# Tuning a helical minibinder against Pyrococcus furiosus ferredoxin

The target was ferredoxin from Pyrococcus furiosus, a small iron-sulfur protein that carries electrons. The site on it combined exposed loops with adjoining helical surface.

Target sequence: AWKVSVDQDTCIGDAICASLCPDVFEMNDEGKAQPKVEVIEDEELYNCAKEAMEACPVSAITIEEA

Starting binder sequence: SPSAKELKAKKAKLIELFDKMAKTDDEEVKKIHLAAKDLAEDNDSPNRADDLKDFLADLADELEGYLAKLAKGLIKVVNKVMQ

Predicted structure:
Amino acid sequence: AWKVSVDQDTCIGDAICASLCPDVFEMNDEGKAQPKVEVIEDEELYNCAKEAMEACPVSAITIEEA
Amino acid sequence: SPSAKELKAKKAKLIELFDKMAKTDDEEVKKIHLAAKDLAEDNDSPNRADDLKDFLADLADELEGYLAKLAKGLIKVVNKVMQ
Repeated sequence: AWKVSVDQDTCIGDAICASLCPDVFEMNDEGKAQPKVEVIEDEELYNCAKEAMEACPVSAITIEEA
Repeated sequence: SPSAKELKAKKAKLIELFDKMAKTDDEEVKKIHLAAKDLAEDNDSPNRADDLKDFLADLADELEGYLAKLAKGLIKVVNKVMQ
């Protein structure tokens, strides 16, 4: 399983992660990305979230094994 | 055809995403997203996707740091939406 977080201070609101991986990420009312789920168990969702993490221009996304 | 309807929906989705992306407080990121949105809205959909990716690739070559990475990420978004 994997825990996903987005640093709200670091996030610049580019929404790339919500575009690449809409099953995991959404844009909140402050214009920042946030995870839709606290924990990922599906490997396909993990791969999608990893792609979004790697594309993040400011490295605001953290994925850690839980 | 389902293909033509899908293309129109994909274009509308791309425009929606760039509009949401332009709500950032970072003025340089905002400028890039608004320029990308304007290109997507100006509507020869297959030609404009290619023009948009060319614009973003030129920015990636011209810019440095996180702005270059942003331009590269936006190319991935365009490719994913328009597949």

The target's loops supplied Ile12 through Ala15 and Pro57 through Ser59, and its helices supplied Ile16, Ser19, Leu20 and Ala55. This surface was largely nonpolar, with a negative charge at Asp14. The 83-residue binder met it with helices 1, 2 and 4 and the loop after helix 1.

All structures were computed, and each change's effect was inferred from a prediction rather than measured. Each variant was built on and compared with the baseline, the best design up to that point.

## Variant 1: L70T

Binder Leu70, on helix 4, rested against target Asp14, Ile16 and Pro57. I'd call L70T a narrow winner for predicted binding, and it became the baseline. The smaller threonine only grazed those three residues. A polar side chain may have been a more comfortable neighbor for the charged Asp14.

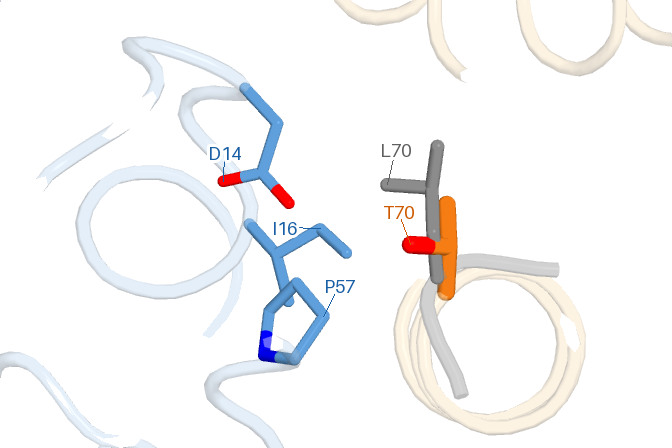
L70T is shown with the old side chain in gray, the new one in orange, and target Asp14, Ile16 and Pro57 in blue. Throughout, dashed lines are the polar contacts of just the one model drawn; only those that persist from model to model count as bonds in the text.

## Variant 2: T24N

In the binder's loop, Thr24 formed a hydrogen bond to the backbone of target Ile12. With T24N applied, binding was expected to weaken slightly, so threonine stayed. Asparagine bonded to the backbones of both Ile12 and Gly13, but binder Met21 lost contact with target Asp14. That loss may have outweighed the added bond.

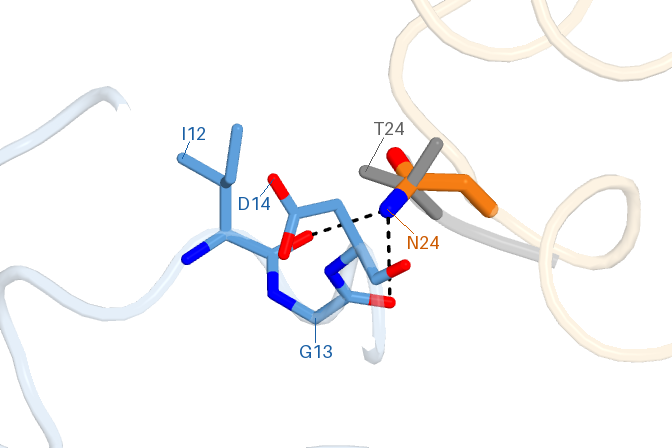
T24N is shown beside target Ile12, Gly13 and Asp14.

## Variant 3: V29R

Binder Val29, on helix 2, lay against target Ile12. The V29R variant's modelled binding underperformed the baseline, and it was dropped. The binder could not be placed reliably, leaving no contacts to inspect. A long, charged arginine was plausibly a poor partner for isoleucine.

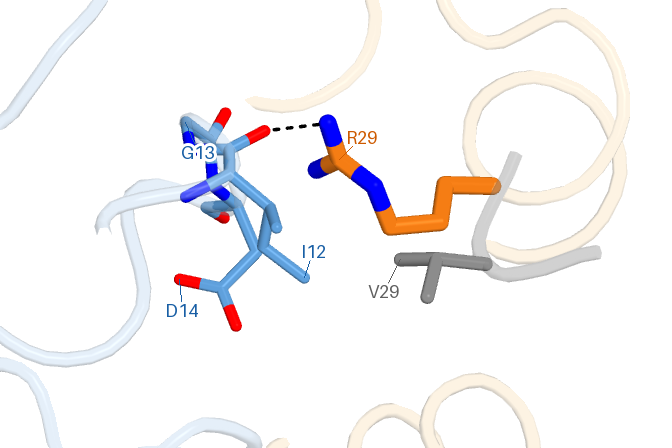
V29R is shown with target Ile12, Gly13 and Asp14.

## Variant 4: L17I and T24K

Binder Leu17, on helix 1, touched target Ser19, while binder Thr24 bonded to the target's Ile12 backbone. I'd call this pair a loser for predicted binding, and neither change was kept. No dependable arrangement of the complex emerged. Lysine may have disrupted the loop's hydrogen bond, but its effect could not be separated from that of L17I.

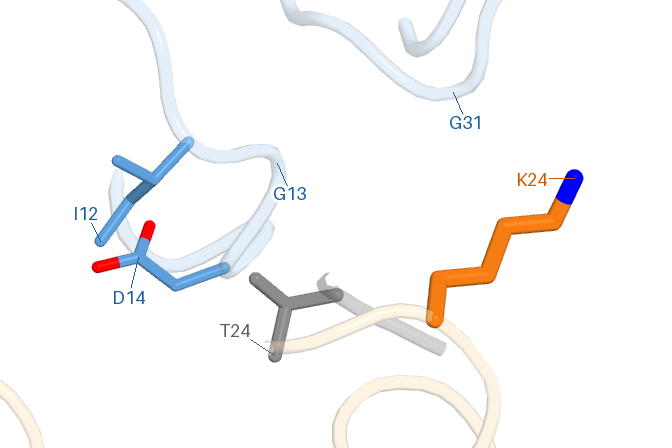
T24K is shown with target Ile12, Gly13, Asp14 and Gly31.

## Variant 5: K69Y and T70Y

On helix 4, binder Lys69 bonded to the backbones of target Glu54 and Cys56 and lay along Ala55, Cys56 and Pro57. Its neighbor Thr70 brushed target Asp14, Ile16 and Pro57. With both tyrosines in place, binding was predicted to weaken, and the baseline stood.

Tyr69 touched only Pro57, while Tyr70 pressed against the residues threonine had brushed. Binder Val77 gained target Ile16, and binder Leu17 lost target Ser19. Two adjacent rings may have shifted the binder's seating.

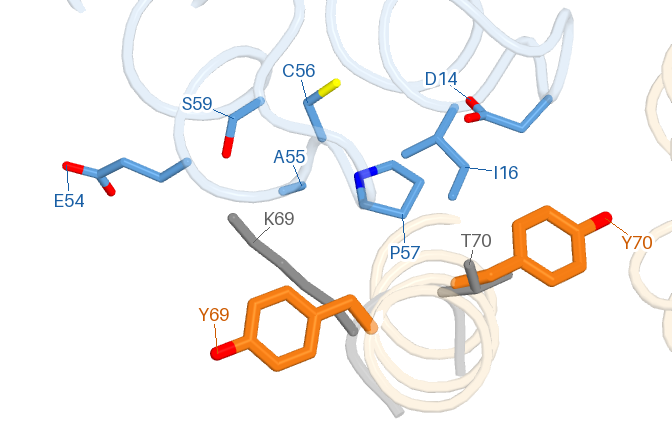
K69Y and T70Y are shown with target residues including Asp14, Ile16, Cys56 and Pro57.

## Variant 6: H33K and Y66F

Binder His33, on helix 2, just reached target Asp14, and Tyr66, on the binder's helix 4, covered target Ile12, Pro57 and Val58. This variant's computed binding fell short of the baseline, so it was set aside. Its placement was too uncertain to reveal a cause. Lysine near an aspartate might seem attractive, and phenylalanine removes only a hydroxyl, yet either change could have been responsible.

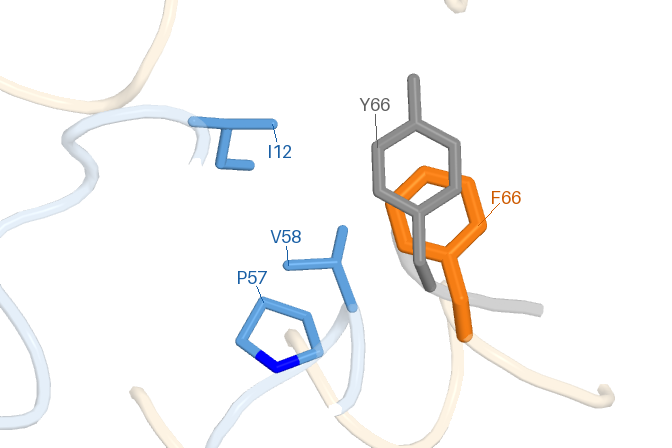
Y66F is shown with target Ile12, Pro57 and Val58.

## Variant 7: T70H

Binder Thr70 had only glancing contact with target Asp14, Ile16 and Pro57. I'd call T70H about neutral for predicted binding, and threonine remained.

Histidine met all three more fully and formed a hydrogen bond to Asp14. Binder Val29 gained target Asp14, and binder Leu74 and Val77 gained target Ile16. However, binder Leu17 and Met21 lost target Ser19 and Asp14, respectively. The gains and losses may have cancelled.

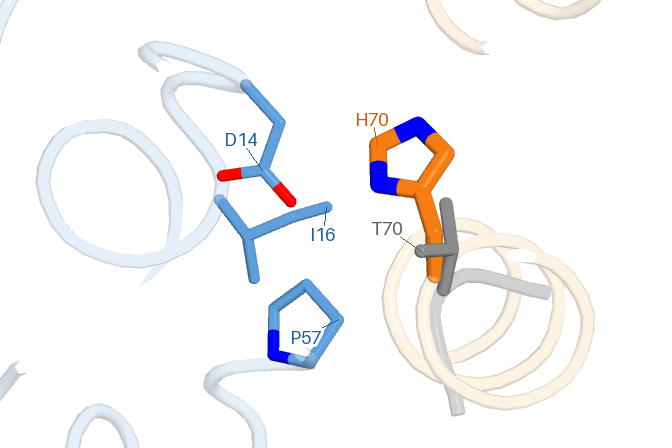
T70H is shown beside target Asp14, Ile16 and Pro57.

## Variant 8: K69M

Binder Lys69 bonded to the target backbone at Glu54 and Cys56 and ran alongside Ala55 through Pro57. With K69M applied, binding was expected to persist essentially unchanged, and the baseline was retained. Methionine kept only the Pro57 contact. This suggested that the lysine's hydrogen bonds added little, perhaps because water could satisfy the same groups.

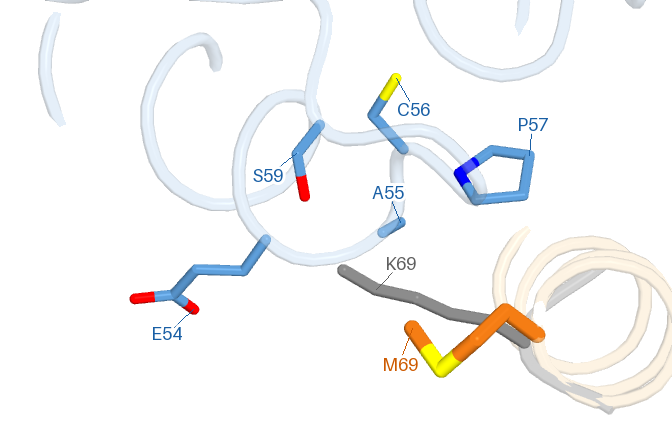
K69M is shown with target Glu54 through Pro57 and Ser59.

## Variant 9: V29T and G73A

Binder Val29 sat against target Ile12, while Gly73, on the binder's helix 4, scarcely reached target Ile16 and Ala55. This variant's predicted binding outperformed the baseline, and both changes were carried forward.

Thr29 kept the Ile12 contact, and Ala73 settled against Ile16 and Ala55. Binder Asp26 also gained target Ile12, and binder Thr70 closed onto target Pro57. Alanine can fill a small nonpolar gap and favors a helix more than glycine does. That was a plausible explanation, although neither change was tested alone.

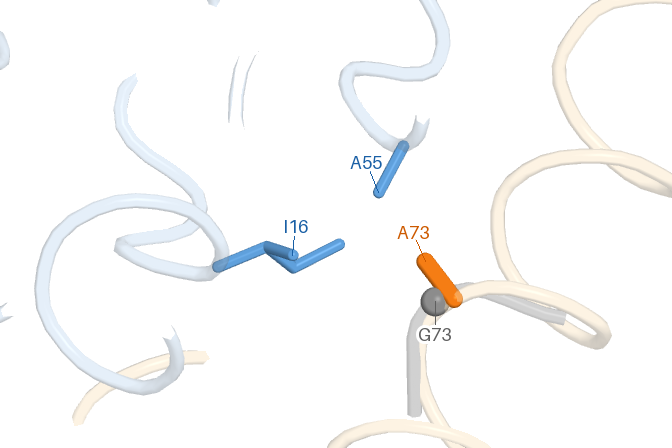
G73A is shown beside target Ile16 and Ala55.

## Variant 10: D25W and T70M

Asp25, in the binder's loop, skimmed target Ile12, and binder Thr70 now leaned on target Pro57. I'd call this pair a heavy loser for predicted binding, and it was discarded. There was no trustworthy bound structure to read. Tryptophan may have distorted the loop, or methionine may have sat poorly near target Asp14.

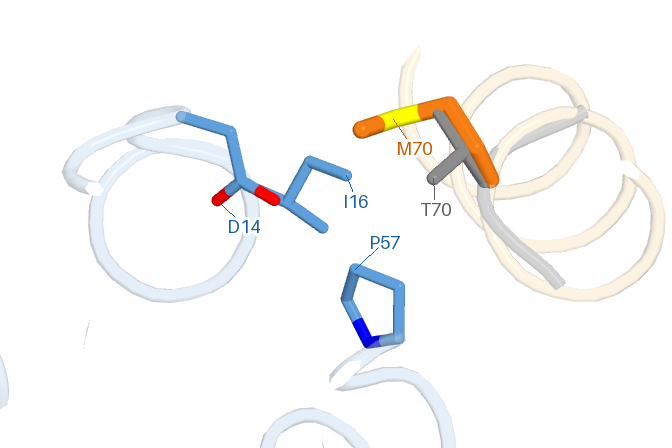
T70M is shown with target Asp14, Ile16 and Pro57.

## Variant 11: T70L

This change restored the original leucine where binder Thr70 touched target Pro57. With T70L applied, binding was predicted to weaken, so threonine stayed.

Leucine reached target Ile16 as well as Pro57. Binder Tyr66 gained target Ile12, and binder Lys69 bonded to target Ser59. Meanwhile, binder Thr24 lost target Asp14, and binder Asp26 and Thr29 lost target Ile12. Leucine seemed to engage helix 4 at the expense of the loop region.

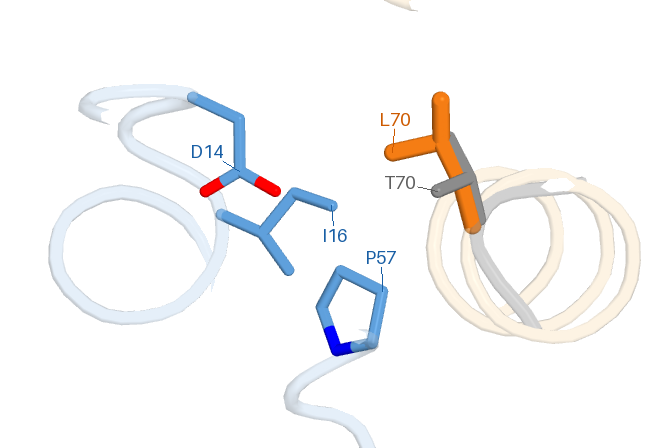
T70L is shown beside target Asp14, Ile16 and Pro57.

## Variant 12: T24R

Binder Thr24 bonded to the target's Ile12 backbone and nestled against Asp14. The T24R variant's modelled binding fell far below the baseline, and it was rejected. The binder's position was unresolved. Together with the asparagine and lysine variants, this suggested a close fit that suited threonine better than longer side chains, even positive ones near Asp14.

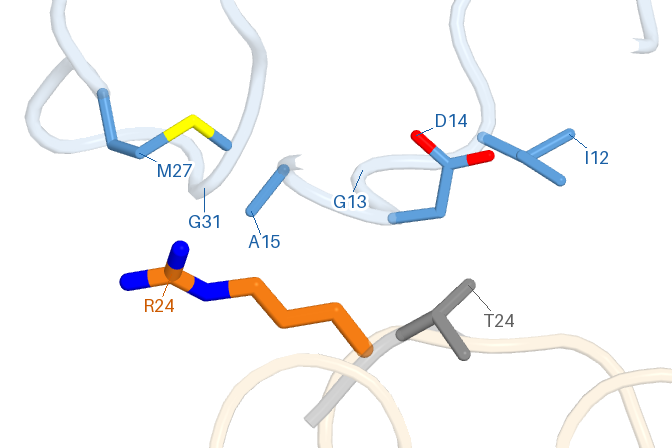
T24R is shown with target Ile12 through Ala15, Met27 and Gly31.

## Variant 13: L17M and T70N

Binder Leu17 and Thr70 contacted target Ser19 and Pro57, respectively. I'd call the combination a loser for computed binding, and it was not adopted.

Both contacts survived, and Asn70 added a hydrogen bond to target Asp14. Binder Tyr66 and Lys69 gained packing against target Ile12 and Cys56, and binder Lys80 formed a salt bridge with target Glu51. Only the contact between binder Met21 and target Ile16 disappeared, so the contacts did not readily explain the decline.

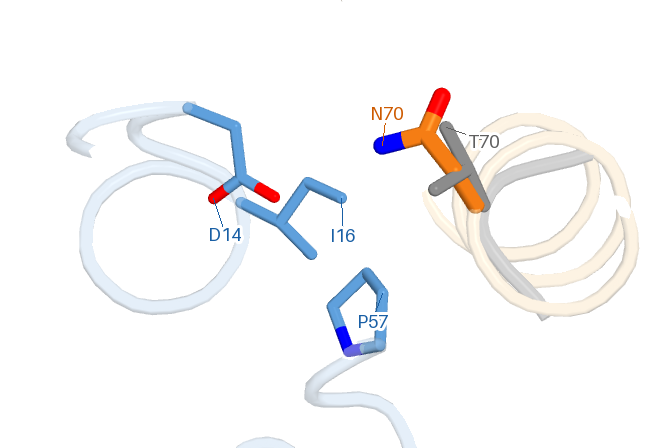
T70N is shown with target Asp14, Ile16 and Pro57.

## Variant 14: L17N and K80V

Binder Leu17 touched target Ser19. Lys80, late in the binder's helix 4, lay against target Leu20 and bonded to its backbone. With both changes applied, binding was expected to weaken, and the baseline held.

Asn17 added a hydrogen bond to Ser19, but Val80 only grazed Ser19 and Leu20. Binder His33 gained target Ile16, while binder Thr29, Tyr66 and Thr70 lost target Ile12, Val58 and Pro57, respectively. Losing lysine's reach may have loosened the interface, though L17N could also have contributed.

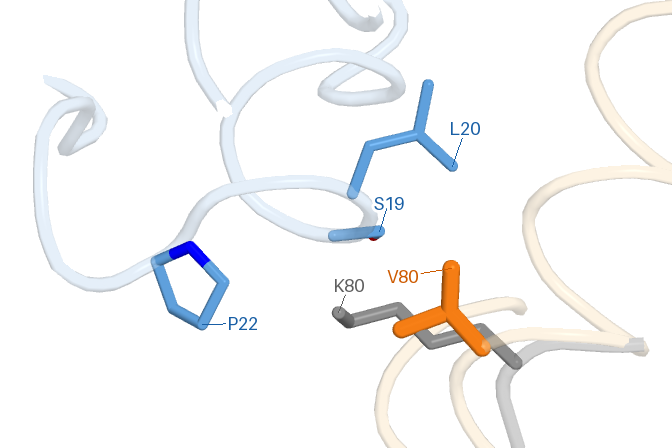
K80V is shown beside target Ser19, Leu20 and Pro22.

## Variant 15: D25V

Asp25, in the binder's loop, made only marginal contact with target Ile12. The D25V variant's predicted binding trailed the baseline by a wide margin, so aspartate stayed. No reliable complex emerged, and such a faint contact could hardly explain the drop. Aspartate often supports turns, so both valine and the earlier tryptophan may have upset the loop's shape.

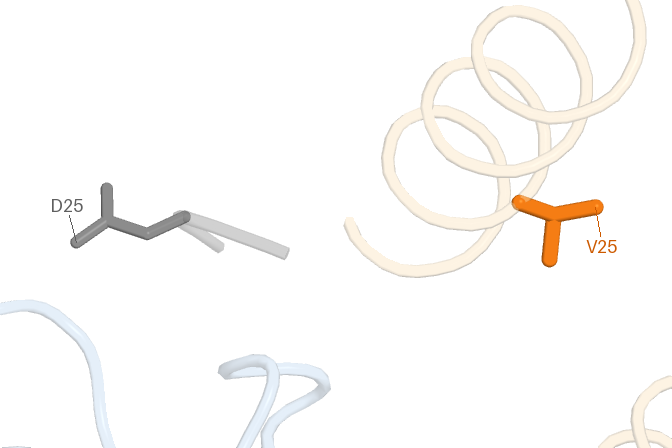
D25V is shown with the old binder laid onto the new pose and no target residue near enough to draw.

## Variant 16: A73W

Binder Ala73 fitted against target Ile16 and Ala55. With A73W applied, binding was predicted to weaken sharply, and alanine was retained. The binder found no convincing position on the target. A space that accepted a methyl group probably could not hold tryptophan's double ring.

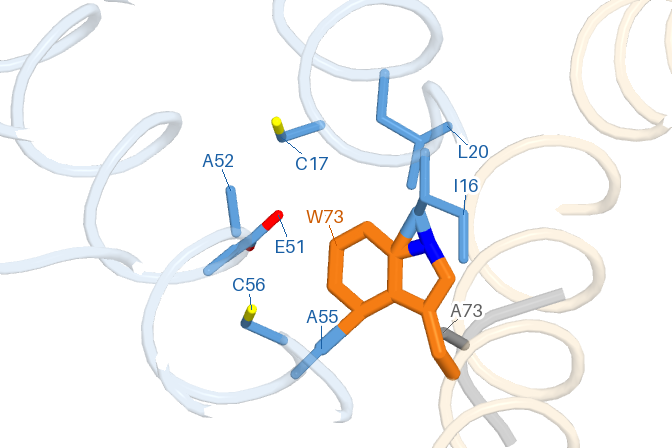
A73W is shown with target residues including Ile16, Leu20, Ala52 and Ala55.

## Variant 17: K69V and K80V

Binder Lys69 bonded to the target's Cys56 backbone and touched Pro57, while binder Lys80 both bonded to and rested on target Leu20. This variant's computed binding greatly underperformed the baseline, and both lysines stayed.

Val69 kept Pro57, Val80 hardly reached Leu20, and both hydrogen bonds vanished. Binder Thr29, His33 and Tyr66 also lost target Ile12, Asp14 and Val58, respectively. Since methionine had been tolerated at position 69, valine's short reach and weaker helix preference were plausible causes, but the blame could not be divided between the positions.

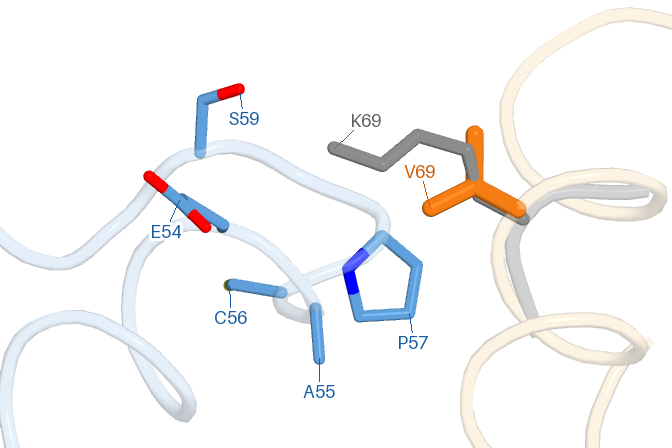
K69V is shown with target Glu54 through Pro57 and Ser59.

## Variant 18: R48F

Binder Arg48, on helix 3, had no consistent contact with the target. I'd call R48F a winner for predicted binding, and it became the baseline. Phenylalanine made no lasting contact either, so the interface did not explain the gain. An indirect effect on the binder's own packing was one possibility.

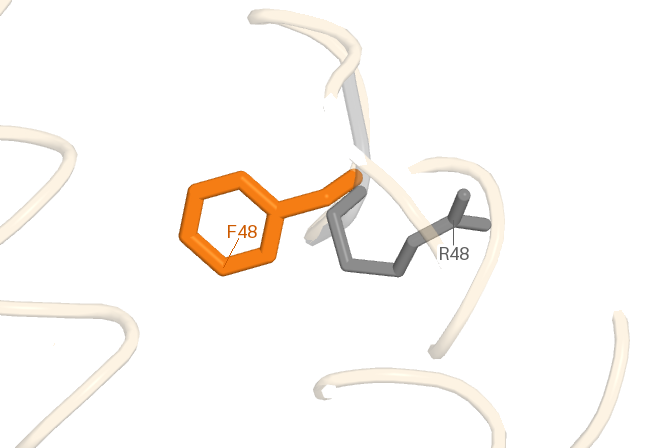
R48F is shown with no target residue close enough to draw.

## The resulting design

The best design carried V29T, R48F, L70T and G73A. Its predicted binding was far better than that of the starting binder, although confidence in the modelled interface was only moderate.

Final binder sequence: SPSAKELKAKKAKLIELFDKMAKTDDEETKKIHLAAKDLAEDNDSPNFADDLKDFLADLADELEGYLAKTAKALIKVVNKVMQ

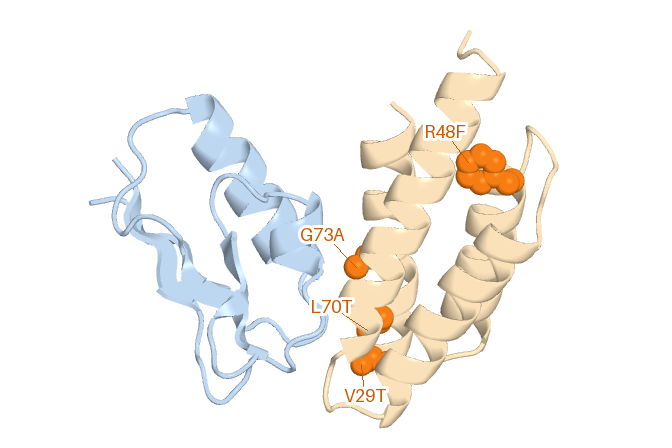
The whole final complex is shown with the target in pale blue, the binder in pale orange, and the side chains that differ from the start as orange spheres.

## What this target wants from a binder

The predictions favored helix 4 lying along the target's nonpolar surface. Binder Tyr66, Lys69 and Thr70 gathered around target Pro57, binder Ala73 and Leu74 met target Ile16, and binder Val77 and Lys80 covered target Leu20. Position 73 did best with a small alanine. Position 70 favored polar threonine over leucine and also accepted histidine. Position 69 accepted the long, flexible lysine or methionine, while the case for lysine at 80 rested on paired changes.

On the other side of the interface, the predictions favored keeping binder Thr24, bonded to the target's Ile12 backbone, and its neighbor Asp25. Binder Asp26 and Thr29 also touched Ile12, while binder Leu17, Met21 and His33 completed the contact with target Ser19, Ile16 and Asp14.

The predictions argued against arginine at binder positions 24 and 29, hydrophobic replacements at 25, a bulky ring at 73, and valines at 69 and 80 together. Added hydrogen bonds did not by themselves signal better predicted binding. The favored designs used compact side chains in the tight spots and kept both the loop and helix 4 against the target.